# Nanobody mutations against a bacterial OmpA-like domain-containing protein

Target, a bacterial OmpA-like domain-containing protein: MYVNFDTDQTTIRPESEPTVAEVVTLLRQHPQLRLGVEGHTDNTGSPAHNRQLSQGRAQAVVAKLTQAGIATERLRAAGFGSDKPLVANDTEPHKAQNRRVELVKL

Starting nanobody, numbered sequentially along the chain: QVKLEESGGGLVQAGGSLRLSCAASERISDDAMMAWFRQAPGAEREFVAVILGYGDGTYYADSVKGRFTISRDNAKVTVYLQMNNLKREDTAVYFCAVTEFYPEGDYPEQKEYWGQGTQVTVSS

Here is the predicted structure of the unmutated complex.
């Protein structure tokens, strides 16, 4: 599951809010489930900036889940900068796909 | 090991204000999340507010929006909760929590620290 972001932003795009709601529902239905919250950037900006930005994106998603009542200990947040692209950073639509948080089963 | 100490709790009349503080025993990483939770008698612990490490973004429980403000000092060793227009429903033990992240390999280590709590009692 992916949550998307604009360039240089940690604000969750409106079209990703249904995905956040689905994740909350999944976590409530499965009390033993734990998720990795993995932040990513496209390849613009410095590696240090991208590491910080990706961590901020992961934390924003954790905050939304915690606000919805999900225990923080069920979540592992990590920022990977631009080190793990989903697709090549060769076009703006592809860069937009890389500006994301991935929710992965732990 | 980081230790968290809450202060500023006490007895206050409804409509009043309190400012809670949570001090860390040592410097906390710049990217740590810092939060407040509360637990009323006979209830489960519930989220109150969080301040993010990146950009100082804040999030609040719906029940406290517009009345409570989370903040922290520039050294990131103290987090605050300004509580205004207090209501009887705000009576609880308030806990400070800090989550630090250790970016190692594919899955960074994550550590959570909790304070022992400070009582807030709102009288009618």
């Amino acid at each position: 599951m992916y949550v998307n972001f604009d360039t240089d932003q940690t604000t969750i795009r409106p079209e990703s809010e249904p995905t956040v709601a689905e994740v909350v529902t999944l976590l409530r239905q499965h009390p033993q489930l734990r998720l990795g919250v993995e932040g990513h950037t496209d390849n613009t900006g410095s590696p240090a900036h991208n590491r910080q930005l990706s961590q901020g994106r992961a934390q924003a998603v954790v905050a939304k889940l915690t606000q919805a009542g999900i225990a923080t200990e069920r979540l592992r947040a990590a920022g990977f900068g631009s080190d793990k692209p989903l697709v090549a950073n060769d076009t703006e639509p592809h860069k937009a796909q890389n500006r994301r948080v991935e929710l992965v089963k732990l | 090991q980081v230790k968290l100490e809450e202060s500023g709790g006490g007895l206050v009349q409804a409509g009043g204000s309190l400012r809670l503080s949570c001090a860390a025993s040592e410097r906390i990483s710049d990217d740590a999340m810092m939060a407040w939770f509360r637990q009323a008698p006979g209830a489960e612990r519930e989220f109150v507010a969080v301040i993010l490490g990146y950009g100082d973004g804040t999030y609040y429980a719906d029940s406290v929006k517009g009345r409570f403000t989370i903040s922290r000092d520039n050294a990131k060793v103290t987090v605050y909760l300004q509580m205004n227009n207090l209501k009887r429903e705000d009576t609880a033990v308030y806990f400070c929590a800090v989550t630090e992240f250790y970016p190692e390999g594919d899955y960074p280590e994550q550590k959570e620290y909790w304070g022992q709590g400070t009582q807030v009692t709102v009288s009618s």

All structures and changes in binding described here were computed, not measured.

## Trial 1: L52V/Y54F

In the binder's CDR2, L52 rested against target Q59 and A60, and Y54 against T10, Q52, L53 and G56. The double mutant scored level with the starting design, which remained the working design. V52 reached only Q59, while F54 kept all four partners, suggesting that a smaller hydrophobic residue and a ring without its hydroxyl were tolerable together.

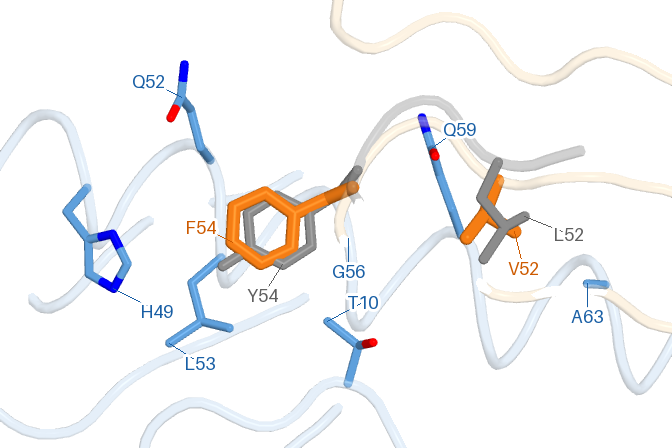
L52V/Y54F near target Q52, G56 and Q59, with old side chains in gray, new ones in orange and target residues in blue. Each close-up shows one of several predicted models, with close polar atoms joined by dashes; the text follows the consensus of the predictions, so the two can differ.

## Trial 2: L52N

Binder L52, lying against helical target residues Q59 and A60, became asparagine. Predicted affinity was far lower, and the mutation was dropped. No reliable binding arrangement emerged, possibly because a polar amide is costly to bury against this helix.

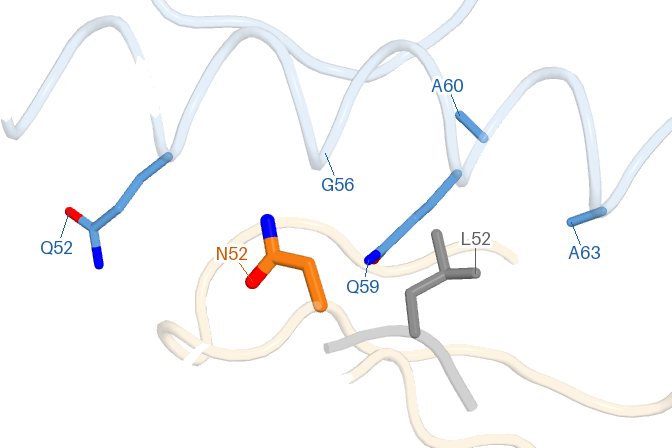
L52N near target G56, Q59, A60 and A63.

## Trial 3: Y59R

Y59 in the binder's CDR2 covered target A63 and K64. Its arginine replacement scored below the working design. R59 kept both contacts and added a hydrogen bond to target Q67, but its positive charge sat near K64. That repulsion and the loss of the ring may have outweighed the new bond.

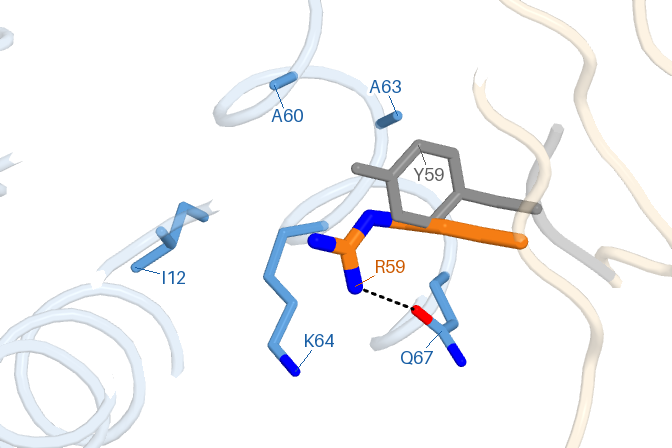
Y59R near target A63, K64 and Q67.

## Trial 4: D31E/T99S

The backbone of binder D31 (CDR1) hydrogen-bonded to target Q59, and T99 (CDR3) grazed target T72. Predicted affinity was essentially unchanged, and neither mutation was kept. E31 preserved the bond, which needs no particular side chain, and S99 made no lasting contact. Binder E112 gained a hydrogen bond to T72, while Y54 lost three contacts.

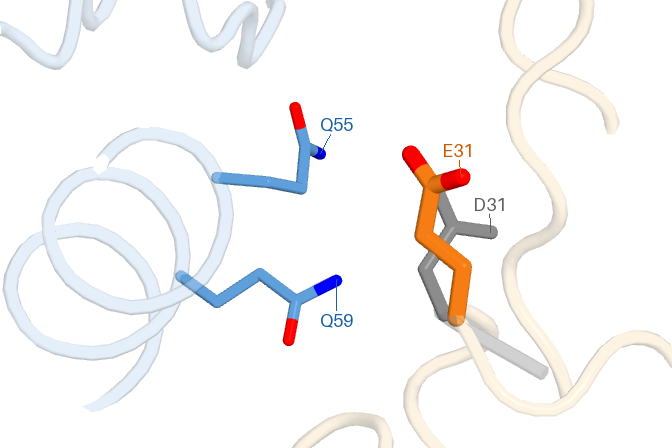
D31E near target Q55 and Q59.

## Trial 5: P108L

P108 in the binder's CDR3 lay against A78 on a target strand. With leucine there, predicted affinity was lower. L108 touched target Q55 and A77 and formed a backbone hydrogen bond with A77, but binder Q110 lost its own bond to A77 and its contact with R76. The larger side chain seemed to rearrange the loop at its neighbors' expense.

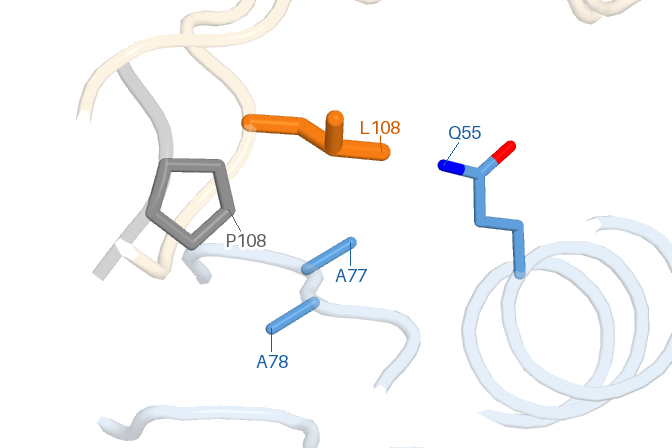
P108L near target Q55, A77 and A78.

## Trial 6: A32L

Binder A32, in CDR1, had no consistent target contact. The leucine variant scored below the working design. L32 only brushed target Q59, while binder P108 lost target A78 and Q110 lost its bond to A77. The added bulk may have shifted the binder for little return.

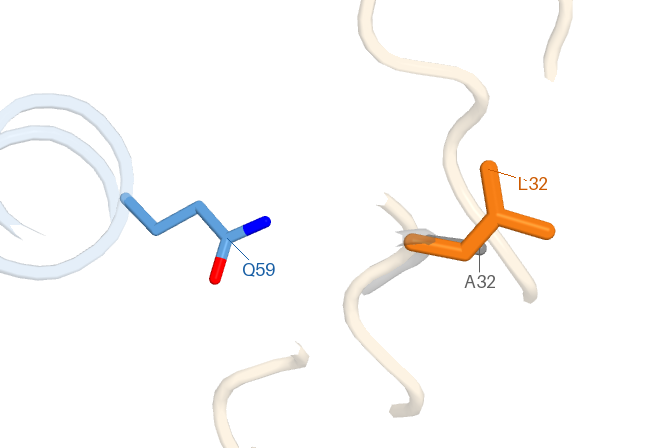
A32L near target Q59.

## Trial 7: L52K/E112D

Binder L52 contacted target Q59 and A60, and E112 in CDR3 touched target T72 close to the like-charged E73. This pair scored far below the working design and could not be placed reliably on the target. Burying a charge at position 52 was a plausible cause, although E112D was never tested alone.

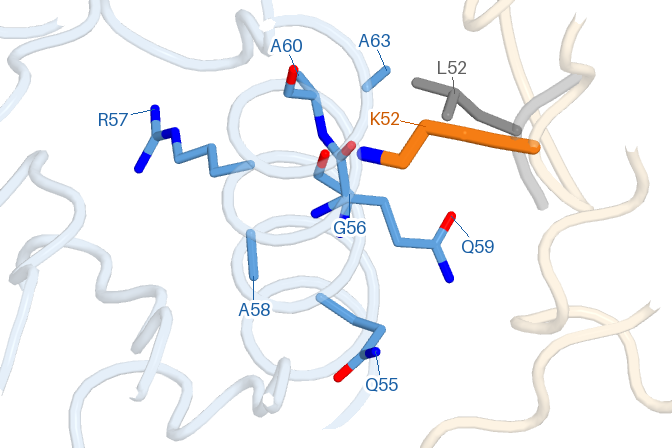
L52K laid onto the earlier design's pose, near target G56, Q59 and A60.

## Trial 8: M33Q/D106Q

M33 in the binder's CDR1 sat against target Q59 and V62, while D106 in CDR3 skimmed target F80 and K84. Predicted affinity was much lower, and the modelled complex was uncertain. Glutamine would be a poorer partner than methionine for the nonpolar V62, but the two mutations were not separated.

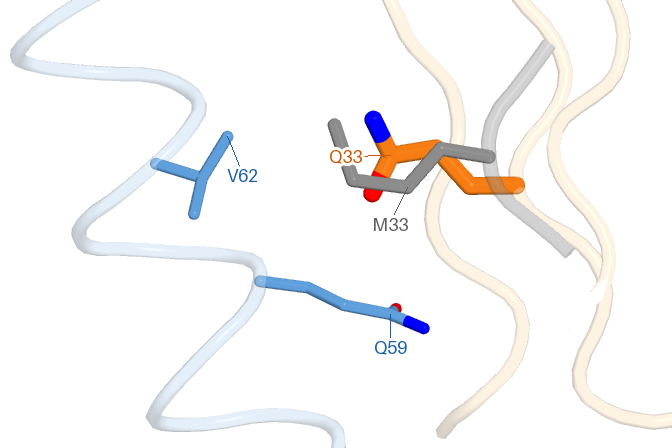
M33Q near target Q59 and V62.

## Trial 9: P108S

Binder P108, in contact with target A78, was changed to serine. The variant scored above the starting design and became the working design. S108 had no steady partner, but neighboring Y107 gained a contact with target A77. Since leucine had lowered predicted affinity, removing proline was evidently not enough. A small, flexible residue may have let the loop settle against the strand.

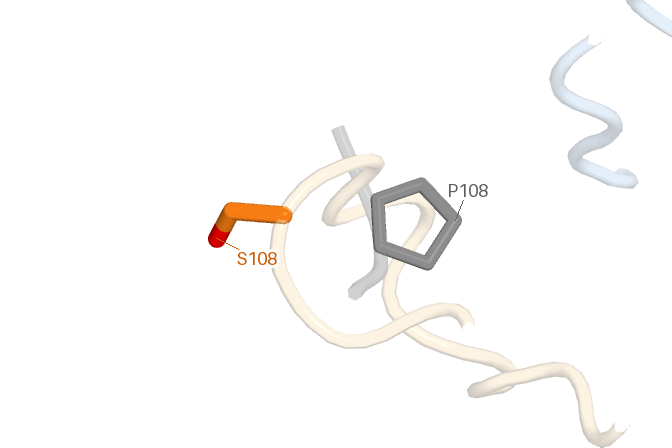
P108S, with the old binder laid onto the new pose and no target residue close enough to be drawn.

## Trial 10: L52N

Asparagine replaced binder L52, which still touched target Q59 and A60 in the P108S design. Predicted affinity was again far lower. N52 made only a glancing contact with Q59, and binder Y54 lost target G56, consistent with the leucine holding CDR2 against the helix.

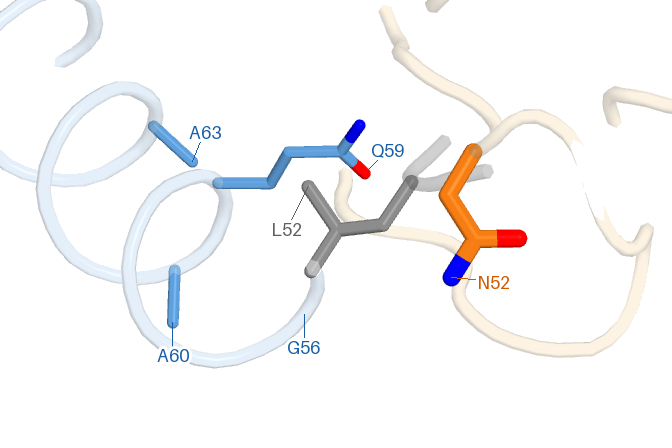
L52N near target G56, Q59, A60 and A63.

## Trial 11: M33L/L52N

Binder M33 and L52 both contacted target Q59, with M33 also reaching V62 and L52 reaching A60. The combination scored far below the working design and gave no dependable model of the complex. L52N alone had caused a large drop, so little could be concluded about M33L.

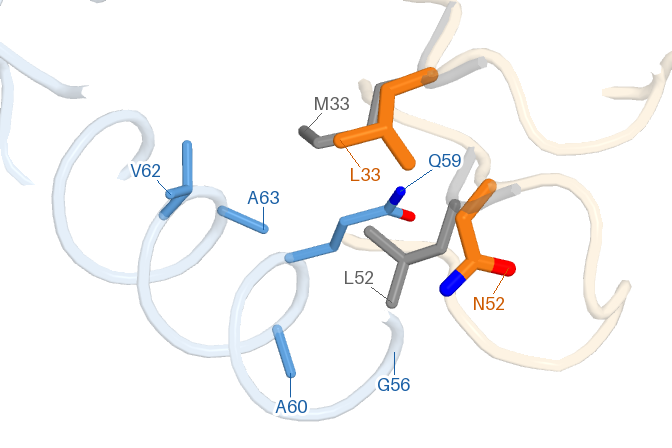
M33L/L52N laid onto the earlier design's pose, near target Q59, A60 and V62.

## Trial 12: G53I/E112R

The backbone of binder G53 (CDR2) hydrogen-bonded to target Q59, while E112 lay near target E73 and now formed a salt bridge with R76. Predicted affinity was much lower for the pair. R112 gained a salt bridge to E73 and a hydrogen bond to T72, but I53 lost the bond to Q59. Crowding at position 53 was a possible cause, though this trial did not isolate it.

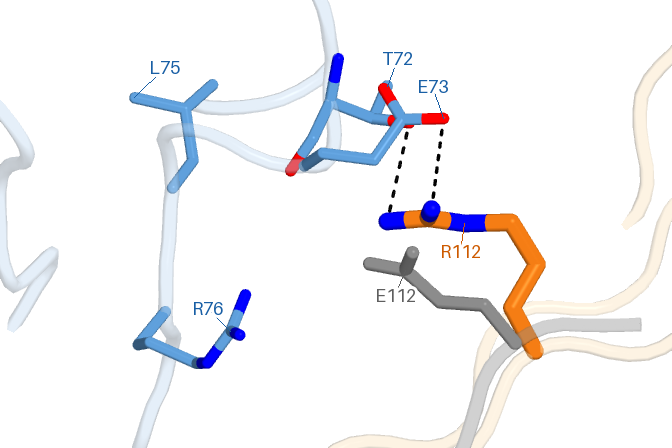
E112R near target T72, E73 and R76.

## Trial 13: E112K

Binder E112, between the repulsive target E73 and the attractive R76, became lysine. The variant scored about the same as the working design and was not adopted. K112 hydrogen-bonded to target T72, but the R76 salt bridge disappeared, as did the one between binder R45 and E73. Gains and losses apparently cancelled.

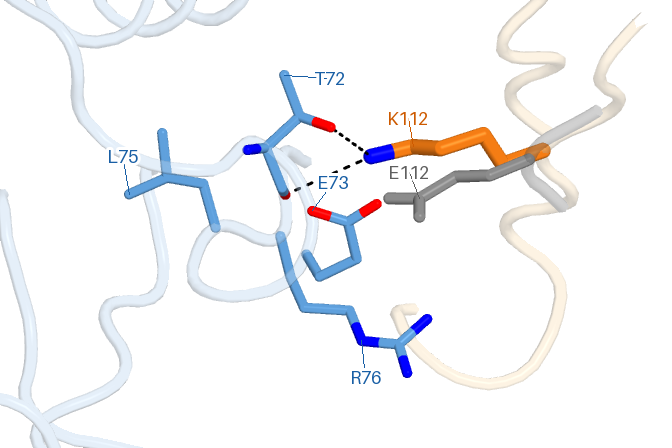
E112K near target T72, E73 and R76.

## Trial 14: Y59E

Binder Y59 now spanned target A60, A63 and K64. Glutamate in its place scored below the working design. E59 formed a salt bridge with K64 but left both alanines, and binder R45 lost its salt bridge to target E73. With both charges disfavored here, the ring's broad coverage of the helix probably mattered more than charge pairing.

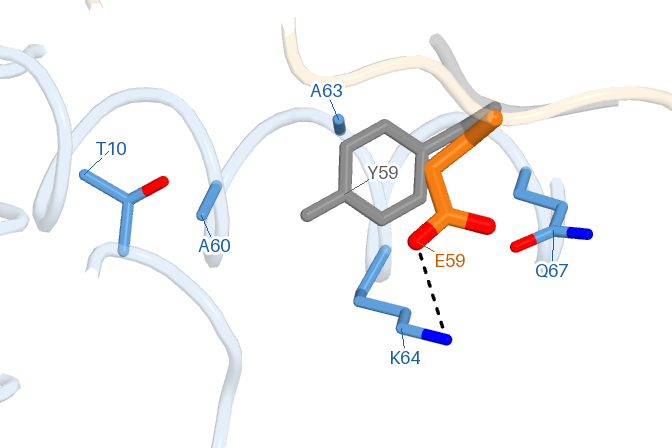
Y59E near target A60, A63 and K64.

## Trial 15: D31N/Q110P

Binder D31 bonded through its backbone to target Q59. Q110, in CDR3, hydrogen-bonded to the backbone of target L75 and A77 and leaned on R76. Predicted affinity was higher, and both mutations joined P108S in the working design.

N31 kept the Q59 bond and added one to target Q55. P110 made only slight contact with R76, but binder Y102 gained a hydrogen bond to it, F101 reached target A78 and F37 reached T72. Binder L52 lost A60, and Y107 lost A77. The new amide bond or a reshaped CDR3 could have been responsible, as neither mutation was tested alone.

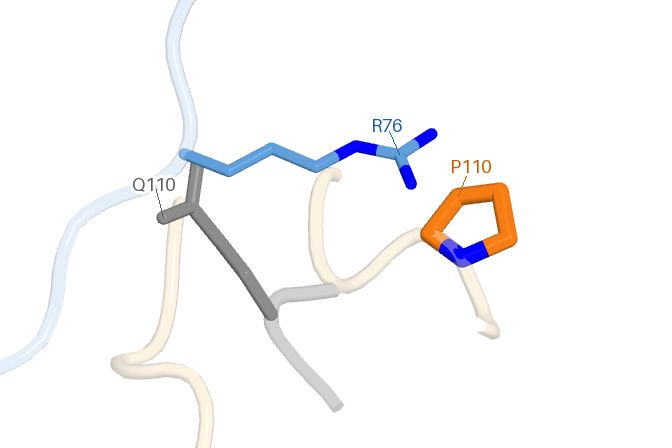
Q110P near target R76, with the old binder laid onto the new pose.

## Trial 16: L52N

Binder L52, now touching only target Q59, was changed to asparagine. The result scored far below the working design, with no trustworthy placement on the target. Even with fewer contacts, this position appeared to need a nonpolar side chain.

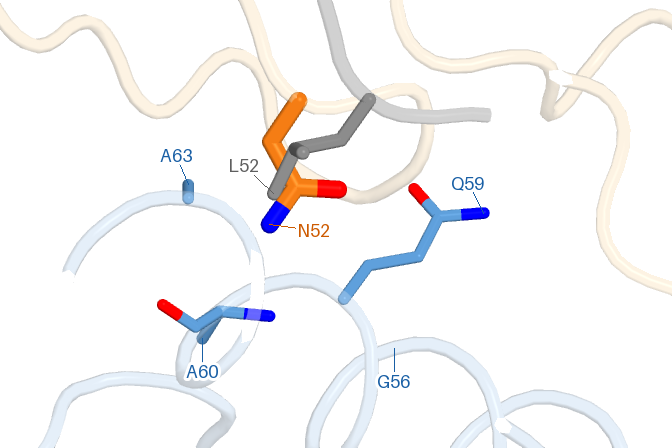
L52N near target G56, Q59, A60 and A63.

## Trial 17: G105A

G105 in the binder's CDR3 lightly touched target A78 and F80. Adding a methyl group gave lower predicted affinity. A105 rested on F80 and binder E109 gained a salt bridge to target R76, but the binder's N31 bond to Q55, F37 contact with T72 and R45 salt bridge to E73 were lost. Glycine may have permitted a loop shape that suited the wider interface.

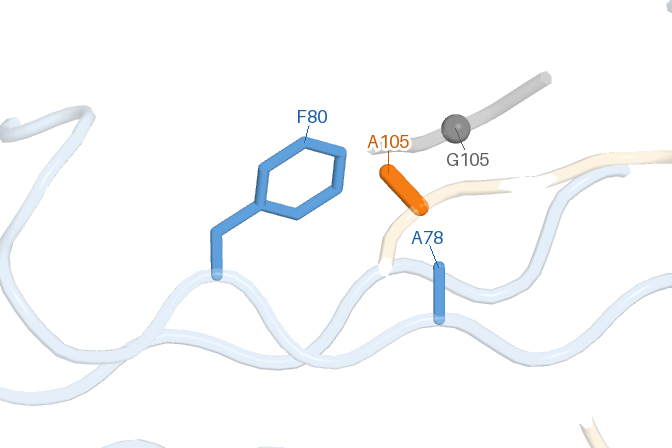
G105A near target A78 and F80.

## Trial 18: G53L

Leucine replaced binder G53, whose backbone bonded to target Q59. Predicted affinity was far lower. The new leucine found no stable contact, and binder N31 lost its bonds to both Q55 and Q59. Together with the variant carrying G53I, this suggested that the turn could not accommodate a bulky side chain.

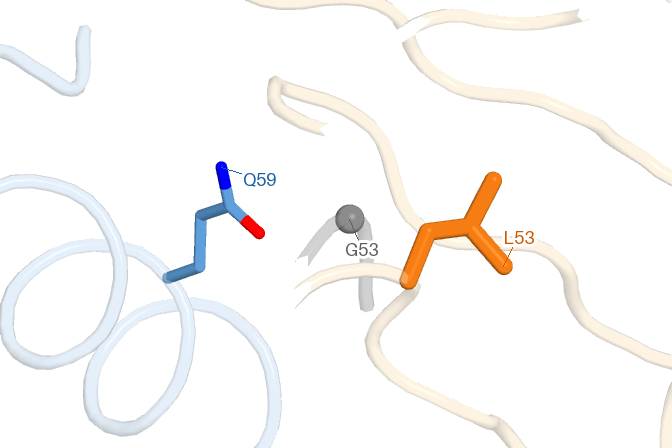
G53L near target Q59.

## Trial 19: F101R

F101 in the binder's CDR3 bridged target Q55 and Q59 on the helix and A77 and A78 on the strand. The arginine variant scored far below the working design. Its position on the target was unresolved, perhaps because a flexible, charged side chain could not fill the space the ring had occupied.

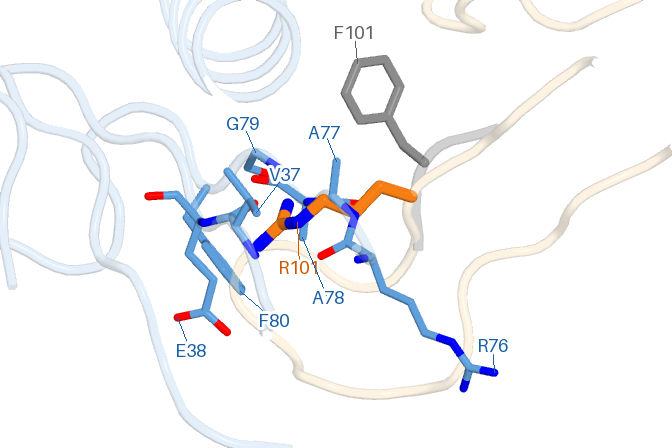
F101R laid onto the earlier design's pose, near target R76, A77 and A78.

## Final design

The best design overall came from trial 15 and carried D31N/P108S/Q110P. It scored above the starting design, and its interface was predicted with moderate confidence.

Final nanobody: QVKLEESGGGLVQAGGSLRLSCAASERISDNAMMAWFRQAPGAEREFVAVILGYGDGTYYADSVKGRFTISRDNAKVTVYLQMNNLKREDTAVYFCAVTEFYPEGDYSEPKEYWGQGTQVTVSS

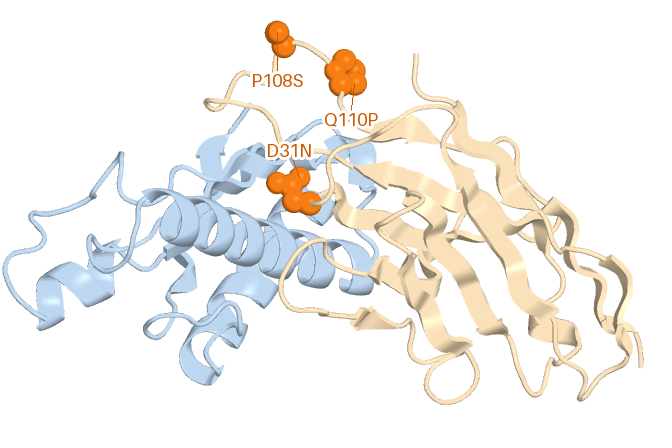
The final complex, with the target in pale blue, the binder in pale orange and side chains that differ from the start as orange spheres.

## What the predictions favor

The predictions favored nonpolar and aromatic coverage of the target helix from Q55 to Q67, centered on Q59. The clearest preferences in the binder were a hydrophobic residue at 52, glycine at 53, a ring at 59 and phenylalanine at 101, between helix and strand. M33 covered target V62, and N31 bonded to Q55 and Q59, although neither was tested alone. Framework residues F37, F47 and Y60 met target T66 or Q67, and R45 paired with E73, but these were never varied.

Along target R76 to A78, binder Y102 and Y107 supplied aromatic contacts and hydrogen bonds. The surrounding loop did best with glycine at 105, serine at 108 and proline at 110, the last in combination with N31. Position 112 tolerated either glutamate or lysine.

The predictions disfavored polar or charged residues at binder position 52, charges at 59, arginine at 101 and added bulk at 32, 53, 105 or 108. New salt bridges and hydrogen bonds often failed to raise predicted affinity when existing contacts were lost in exchange.